The starting design is an 83-residue helical minibinder that sits against a helix of an acyltransferase from Bacillota, with a loop reaching toward the adjoining strand. All structures and binding effects here are computed predictions, however plausible, and none has been measured.

Target sequence: MVFSRIRKYLALKRITNQGTNIIIKPPFHIDYDENIKIGNHVYINRGSRLNGHGGIKIGSNVVFGPEVFVWSADHHYDSDTYIPYDEKVIKKIIEIEDNVWIGAHAKILPGIKIEEGAIVAMGSVITKNVPKGAIVGGNPARILKYRDLEKYERLKNEGKYYLKHKYLGNLK

Starting binder: MTDEEKRELKDLIKNGPYAIELIEDVVNASPASDEDKGAMTAQLLGMIRDVKNAKTEEEADALAQEVVDKVLKIVEEAEKRAQ

In silico complex, binder last:
């Protein structure tokens, strides 16, 4: 019980050691941290739950708002043996690429890929992959619009990453 | 806890950015009174400050080990009362 509280901070430390400027705000829930890969300059706000059972890959310059749910595994509901499911675990990696912003209370289902520069609106339930630079919202989420991709590429080419900028400012 | 986990805990105390949060979480889960929890937190946070201000690696390691020992004692006592 209380030992599990210590172990969750050890998991946090192992994840944040994977890169530079990785911040995960308490409270948090991290399961299967050994299956979570994470890049540099990542901010994960309070209340997020990361279940890495099926794998989670997070790139660089990524922001989560509060209370984001990332769940990379499912129960085997299509069981021939038991209801509502059996002991099998359906593992489906989630991939969140560079420069993604995931809004507060969003839920990312198993097997989803969110491509670079995408924005997930607050409260969205992501049931399909999100293309590069798309801004999606709703439950189930759908594409609302796209970023100005020419401007996005220019800012990328010039290295204009907000989390890195903020981090370098704090070193002073 | 395994010996490896204890070493990881000591390293978190010495070098980790979340030591304060860990201390608060562990103390708040203990069966102590609210007044005693405040005192325990203040003591442990003071000890963590001493670890970070230590003049040698040997001193830092010894102080960090003291923090680990106190944290584990709190947890062990809490686990006994939960039984």
């Amino acid at each position: 019980m209380v030992f599990s509280r210590i172990r969750k901070y050890l998991a946090l430390k192992r994840i944040t050691n994977q890169g530079t400027n990785i911040i995960i705000k308490p409270p948090f829930h991290i399961d299967y941290d050994e299956n979570i890969k994470i890049g540099n300059h990542v901010y994960i706000n309070r209340g997020s739950r990361l279940n890495g059972h099926g794998g989670i890959k997070i790139g660089s310059n990524v922001v989560f708002g509060p209370e984001v749910f990332v769940w990379s595994a499912d129960h085997h509901y299509d069981s021939d043996t038991y209801i509502p499911y059996d002991e099998k675990v359906i593992k489906k990696i989630i991939e969140i690429e560079d420069n993604v912003w995931i809004g507060a209370h969003a839920k990312i289902l198993p097997g989803i890929k969110i491509e670079e520069g995408a924005i997930v609106a607050m409260g969205s339930v992501i049931t399909k992959n999100v293309p590069k630079g798309a801004i999606v919202g709703g439950n189930p989420a759908r594409i609302l619009k796209y970023r100005d991709l020419e401007k996005y590429e220019r800012l990328k080419n010039e290295g204009k990453y907000y989390l890195k900028h903020k981090y370098l400012g704090n070193l002073k | 806890m395994t010996d490896e986990e204890k070493r990881e805990l000591k390293d978190l105390i010495k070098n980790g950015p979340y030591a304060i949060e860990l201390i608060e979480d562990v103390v708040n889960a203990s069966p102590a009174s609210d007044e005693d929890k405040g005192a325990m937190t203040a003591q442990l946070l003071g000890m963590i400050r001493d670890v970070k201000n230590a003049k040698t690696e040997e001193e830092a390691d010894a102080l960090a080990q003291e923090v680990v020992d106190k944290v584990l004692k709190i947890v062990e006592e809490a686990e006994k009362r939960a039984q």

Binder helices 1, 2 and 4 gather around the target's V2, F3, I6, Y9 and L10. Beside this largely nonpolar surface, acidic binder side chains meet the target's R5, R7, K8, K13 and R14. Each variant carries binder mutations and is compared with the current lead, initially the starting design.

What do L9D and L72P do together? L9 in helix 1 rests on target I6, while L72 in helix 4 only grazes target F3 and I6. Predicted affinity falls sharply, and no reliable bound arrangement emerges. Burying a charge or breaking a helix with proline could each be responsible.

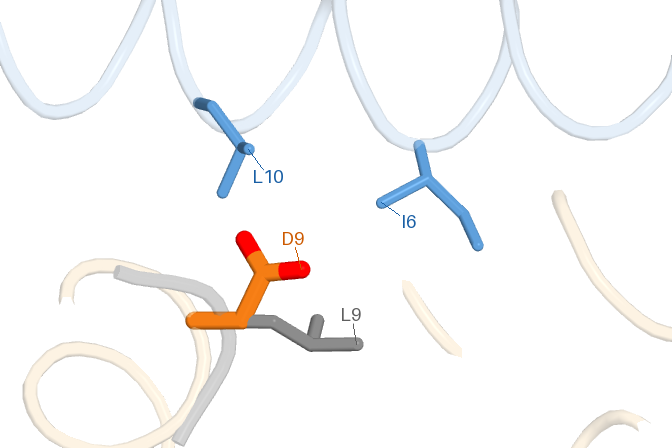
L9D is overlaid on the earlier pose near target I6 and L10, with the old side chain gray, the new one orange and the target residues blue. These views use one predicted model apiece and draw its polar contacts as dashes; the description keeps to bonds found in a majority of the models.

How does Y18R fare with A82D? Loop residue Y18 touches target Y9 and L12 and hydrogen-bonds to the backbone of target I24, while A82 in helix 4 has no lasting contact. Predicted affinity is lower. R18 keeps only target L12, and D82 brushes target M1. Losing tyrosine's contacts is the likelier cause, though the mutations are not separated.

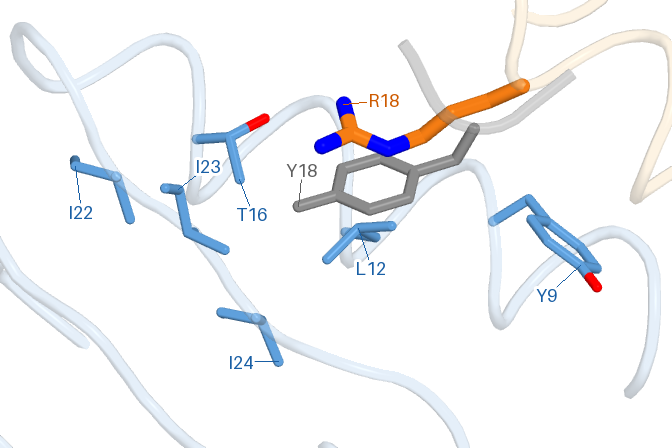
Y18R is shown with target Y9, L12 and I24.

What follows from D11F and E79D? D11 in helix 1 forms a salt bridge with target K13, and E79 in helix 4 touches target F3 and hydrogen-bonds to the backbone of target M1 and V2. The pair is predicted to be very harmful, and the binder cannot be placed with confidence. Phenylalanine cannot make the salt bridge, and the shorter aspartate may not reach the backbone.

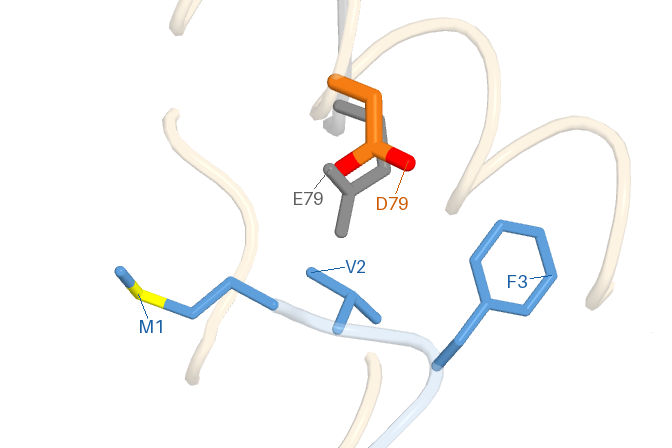
E79D is shown with target M1, V2 and F3.

What if Y18I alone replaces the tyrosine that spans target Y9, L12 and I24? Predicted affinity falls. Isoleucine still touches target Y9 and L12 but cannot bond to I24, and elsewhere binder D11 and E79 each lose some contact. Nonpolar bulk apparently cannot replace tyrosine's reach and hydroxyl.

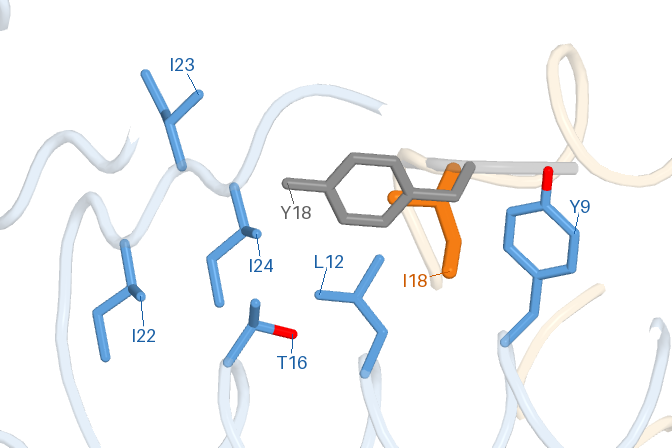
Y18I is shown near target Y9, L12 and I24.

How do D11E and L22I compare with the current lead? D11 pairs with target K13, and L22 in helix 2 lies against target Y9. Predicted affinity is much lower, with no dependable placement of the binder. Both mutations preserve chemical class, so side-chain length or shape presumably matters at one or both sites.

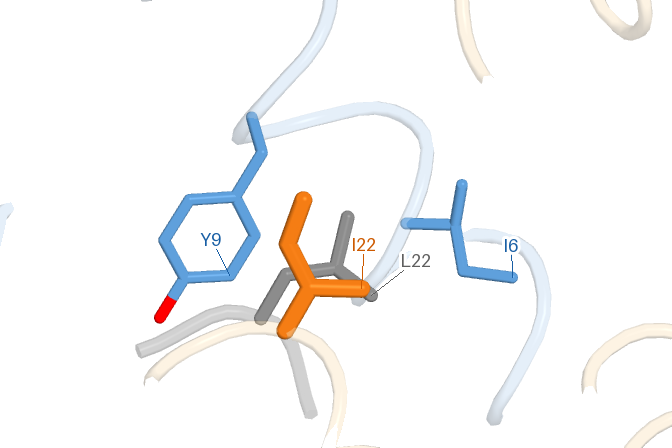
L22I is shown with target I6 and Y9.

What does E5K do in helix 1, where glutamate touches target L10 and forms a salt bridge with target R7? It is predicted to be harmful. K5 loses those contacts and lies near the positive target R14, suggesting that repulsion replaces attraction. Binder E8 also leaves target L10, and binder E79 loses its bonds to the target backbone.

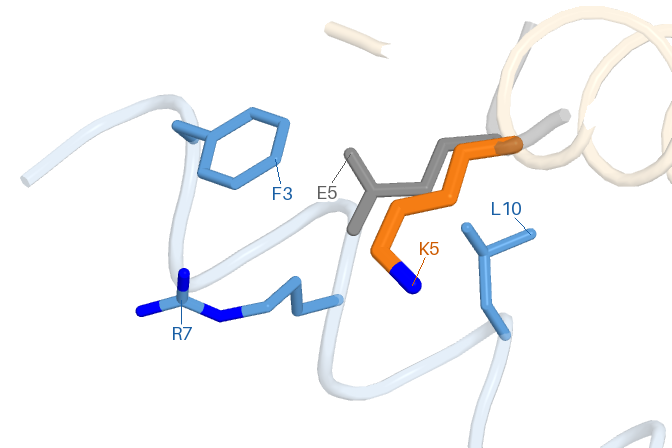
E5K is shown with target F3, R7 and L10.

What comes of combining N15E and V75A? N15 in helix 1 has no consistent partner, while V75 in helix 4 meets target V2 and F3. Predicted affinity rises, and this variant becomes the current lead. A75 keeps both contacts and binder V71 now reaches target I6, although binder D11 lets go of target K13 and binder E79 loses its bond to target M1. E15 makes no regular contact. Alanine may let helix 4 settle closer, or the added negative charge may suit this basic target, but neither mutation can be credited alone.

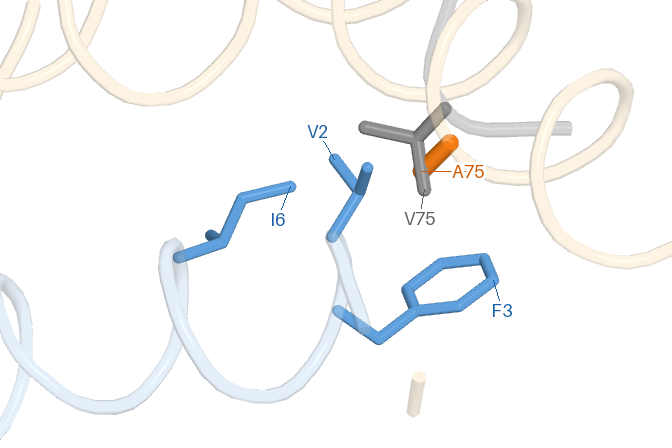
V75A is shown beside target V2, F3 and I6.

How does helix 1 respond to L9S and L12F? L9 touches target I6, and the binder's L12 lies against target Y9 and K13. Predicted affinity falls steeply, leaving no trustworthy model of the complex. Serine may strip away nonpolar contact, phenylalanine may crowd its neighbors, or both.

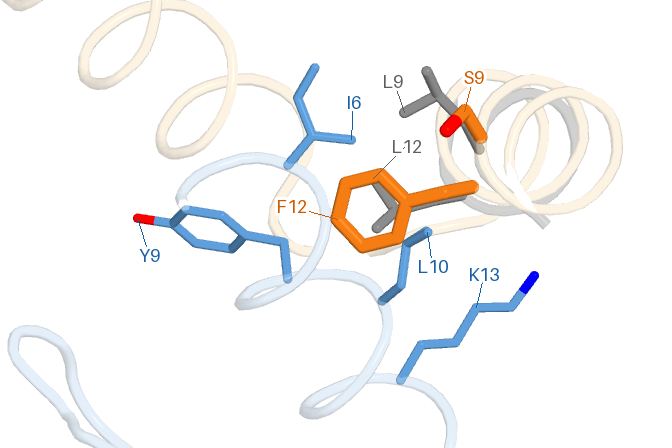
L9S and L12F are shown with target I6, Y9, L10 and K13.

What happens with A75R, where alanine sits against target V2 and F3? Predicted affinity is far lower. Arginine still touches both, but packing is lost between binder E5 and target R7 and between binder V26 and target I6. A long, charged side chain probably disturbs a close fit that accommodates alanine or valine.

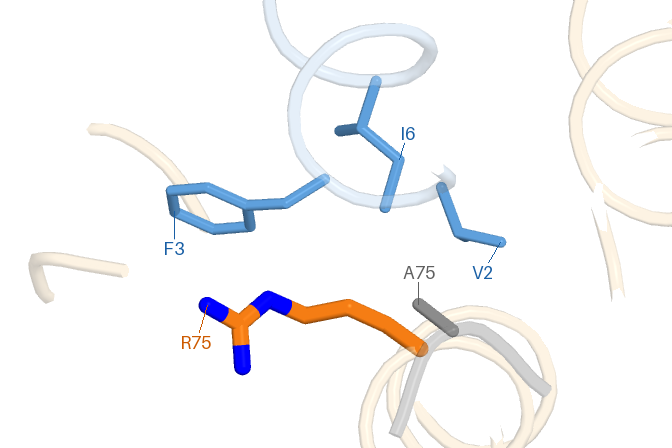
A75R is shown beside target V2, F3 and I6.

What is the effect of L9Q with E76D? L9 contacts target I6, and E76 in helix 4 leans on target F3. The combination is predicted to be severely harmful, and the binder's position becomes uncertain. Every polar replacement of L9 has fared this way, which suggests a need for a nonpolar side chain, but each came with a second mutation.

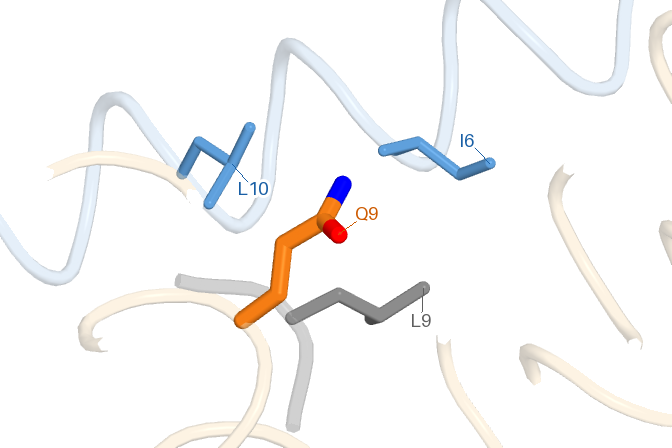
L9Q is shown near target I6 and L10.

How does D25L play out in helix 2? The aspartate forms salt bridges with target R5 and K8 and a hydrogen bond with target Y9. Predicted affinity falls. Leucine touches only target R5, while contacts elsewhere are both gained and lost. The likely cost is the polar network, which a hydrocarbon side chain cannot sustain.

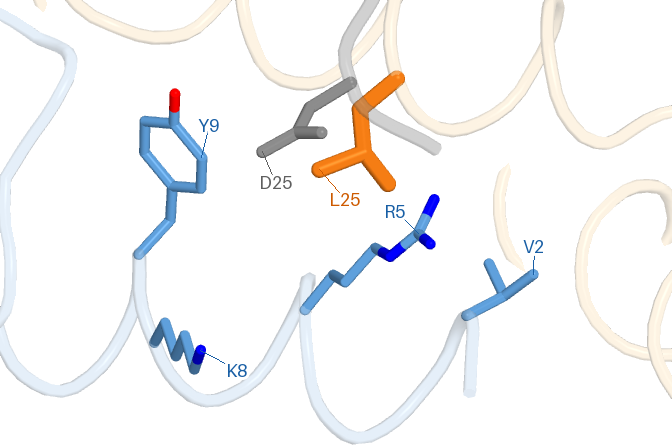
D25L is shown with target R5, K8 and Y9.

What if L22A shortens the leucine lying against target Y9? Predicted affinity is lower. Alanine still touches that ring, but the binder's L12 no longer does. Leucine may help shape the nonpolar surface that holds the target tyrosine in place.

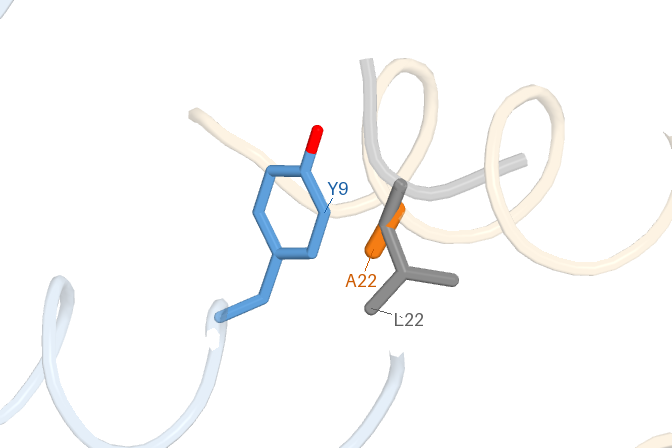
L22A is shown beside target Y9.

And what does L22I do by itself at the same contact with target Y9? Predicted affinity falls a long way, further than with alanine. I22 keeps the contact, but binder V71 separates from target I6. Size alone cannot explain this, so isoleucine's branch near the backbone may fit the helix or its neighbors poorly. This mutation could account for the earlier result with D11E.

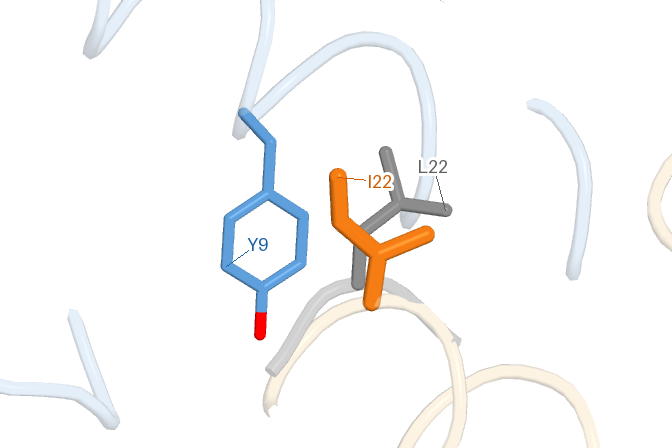
L22I is shown beside target Y9.

What does P17R do at a loop position with no persistent target contact? It is predicted to be helpful and joins N15E and V75A in the current lead. R17 touches target T16 and hydrogen-bonds to the backbone of target I22. The gain could come from these contacts or from freeing the loop of proline's constraint.

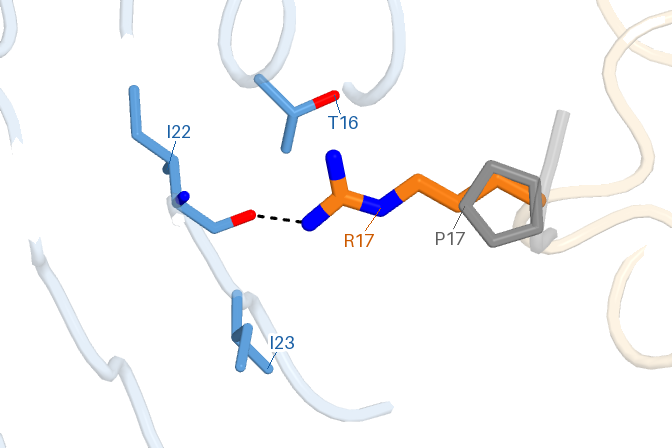
P17R is shown with target T16, I22 and I23.

What if R17H replaces that arginine, with its contacts to target T16 and I22? The mutation is predicted to be harmless, changing little, and the current lead keeps arginine. Histidine has no stable target contact, so the earlier gain may owe more to removing proline than to anything arginine touches.

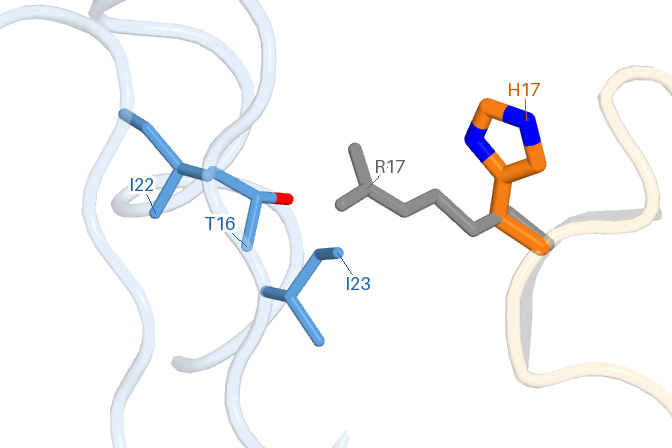
R17H is shown with target T16, I22 and I23.

How does Y18G fare, now that the tyrosine touches target L12 and bonds to the backbone of target I24? Predicted affinity is lower. Glycine only skims target Y9, and binder E21 loses contact with target P26. Arginine, isoleucine and glycine all forfeit the bond to target I24, which supports a role for it in anchoring the loop.

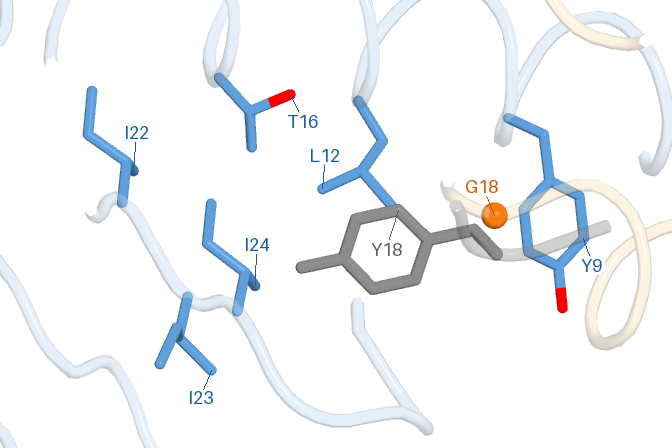
Y18G is shown near target Y9, L12 and I24.

What results from E8L in helix 1, where glutamate touches target L10 and forms a salt bridge with target R14? Predicted affinity is higher, and the variant becomes the current lead. L8 lies against target L10, K13 and R14. Lysine and arginine have long hydrocarbon stems, and covering them may be worth more than an exposed salt bridge. Binder R17, Y18 and L22 also gain contacts with target I23, P26 and I6, respectively, while binder R17 loses its bond to target I22 and binder E5 sits less closely against target R7.

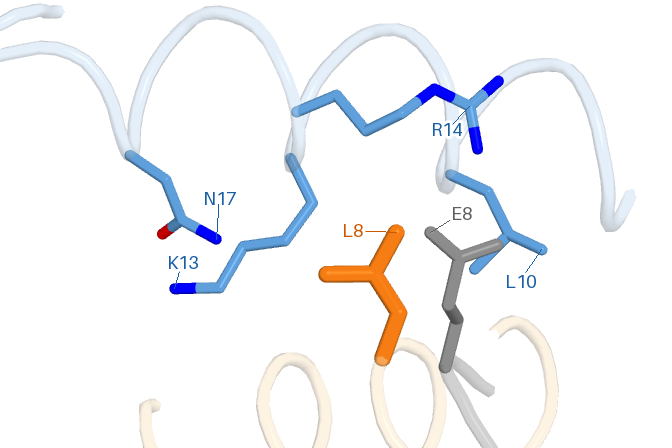
E8L is shown with target L10, K13, R14 and N17.

The best design overall carries E8L, N15E, P17R and V75A. Its predicted affinity is much higher than the starting design's, and its interface is modelled with confidence.

Final binder: MTDEEKRLLKDLIKEGRYAIELIEDVVNASPASDEDKGAMTAQLLGMIRDVKNAKTEEEADALAQEVVDKVLKIAEEAEKRAQ

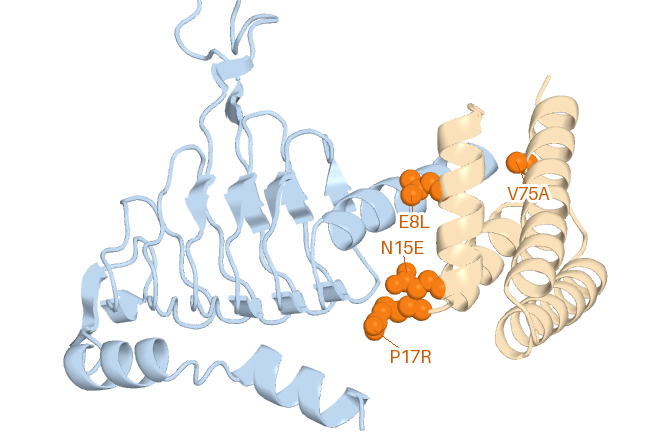
The final complex has the target in pale blue and the binder in pale orange, with the side chains from E8L, N15E, P17R and V75A as orange spheres.

Against this target, the predictions favor a closely fitted nonpolar surface around the helix. Binder leucines 8, 9, 12 and 22 cover target I6, Y9 and L10 and the flanking K13 and R14, though the evidence for positions 9 and 12 comes only from paired mutations. Position 22 prefers leucine to alanine and especially to isoleucine, and position 75 suits a small nonpolar side chain against target V2 and F3.

Around that surface, the predictions favor acids at binder positions 5 and 25, facing target R7 and K8. Binder E15 also pairs with target K13 in the final model, though its separate value is untested. The binder loop does best with tyrosine at 18, bonding to the target strand, and arginine or histidine in place of proline at 17. The changes to avoid are a positive charge at 5, a long charged side chain at 75, loss of the polar contacts at 18 or 25, and probably any polar residue at 9.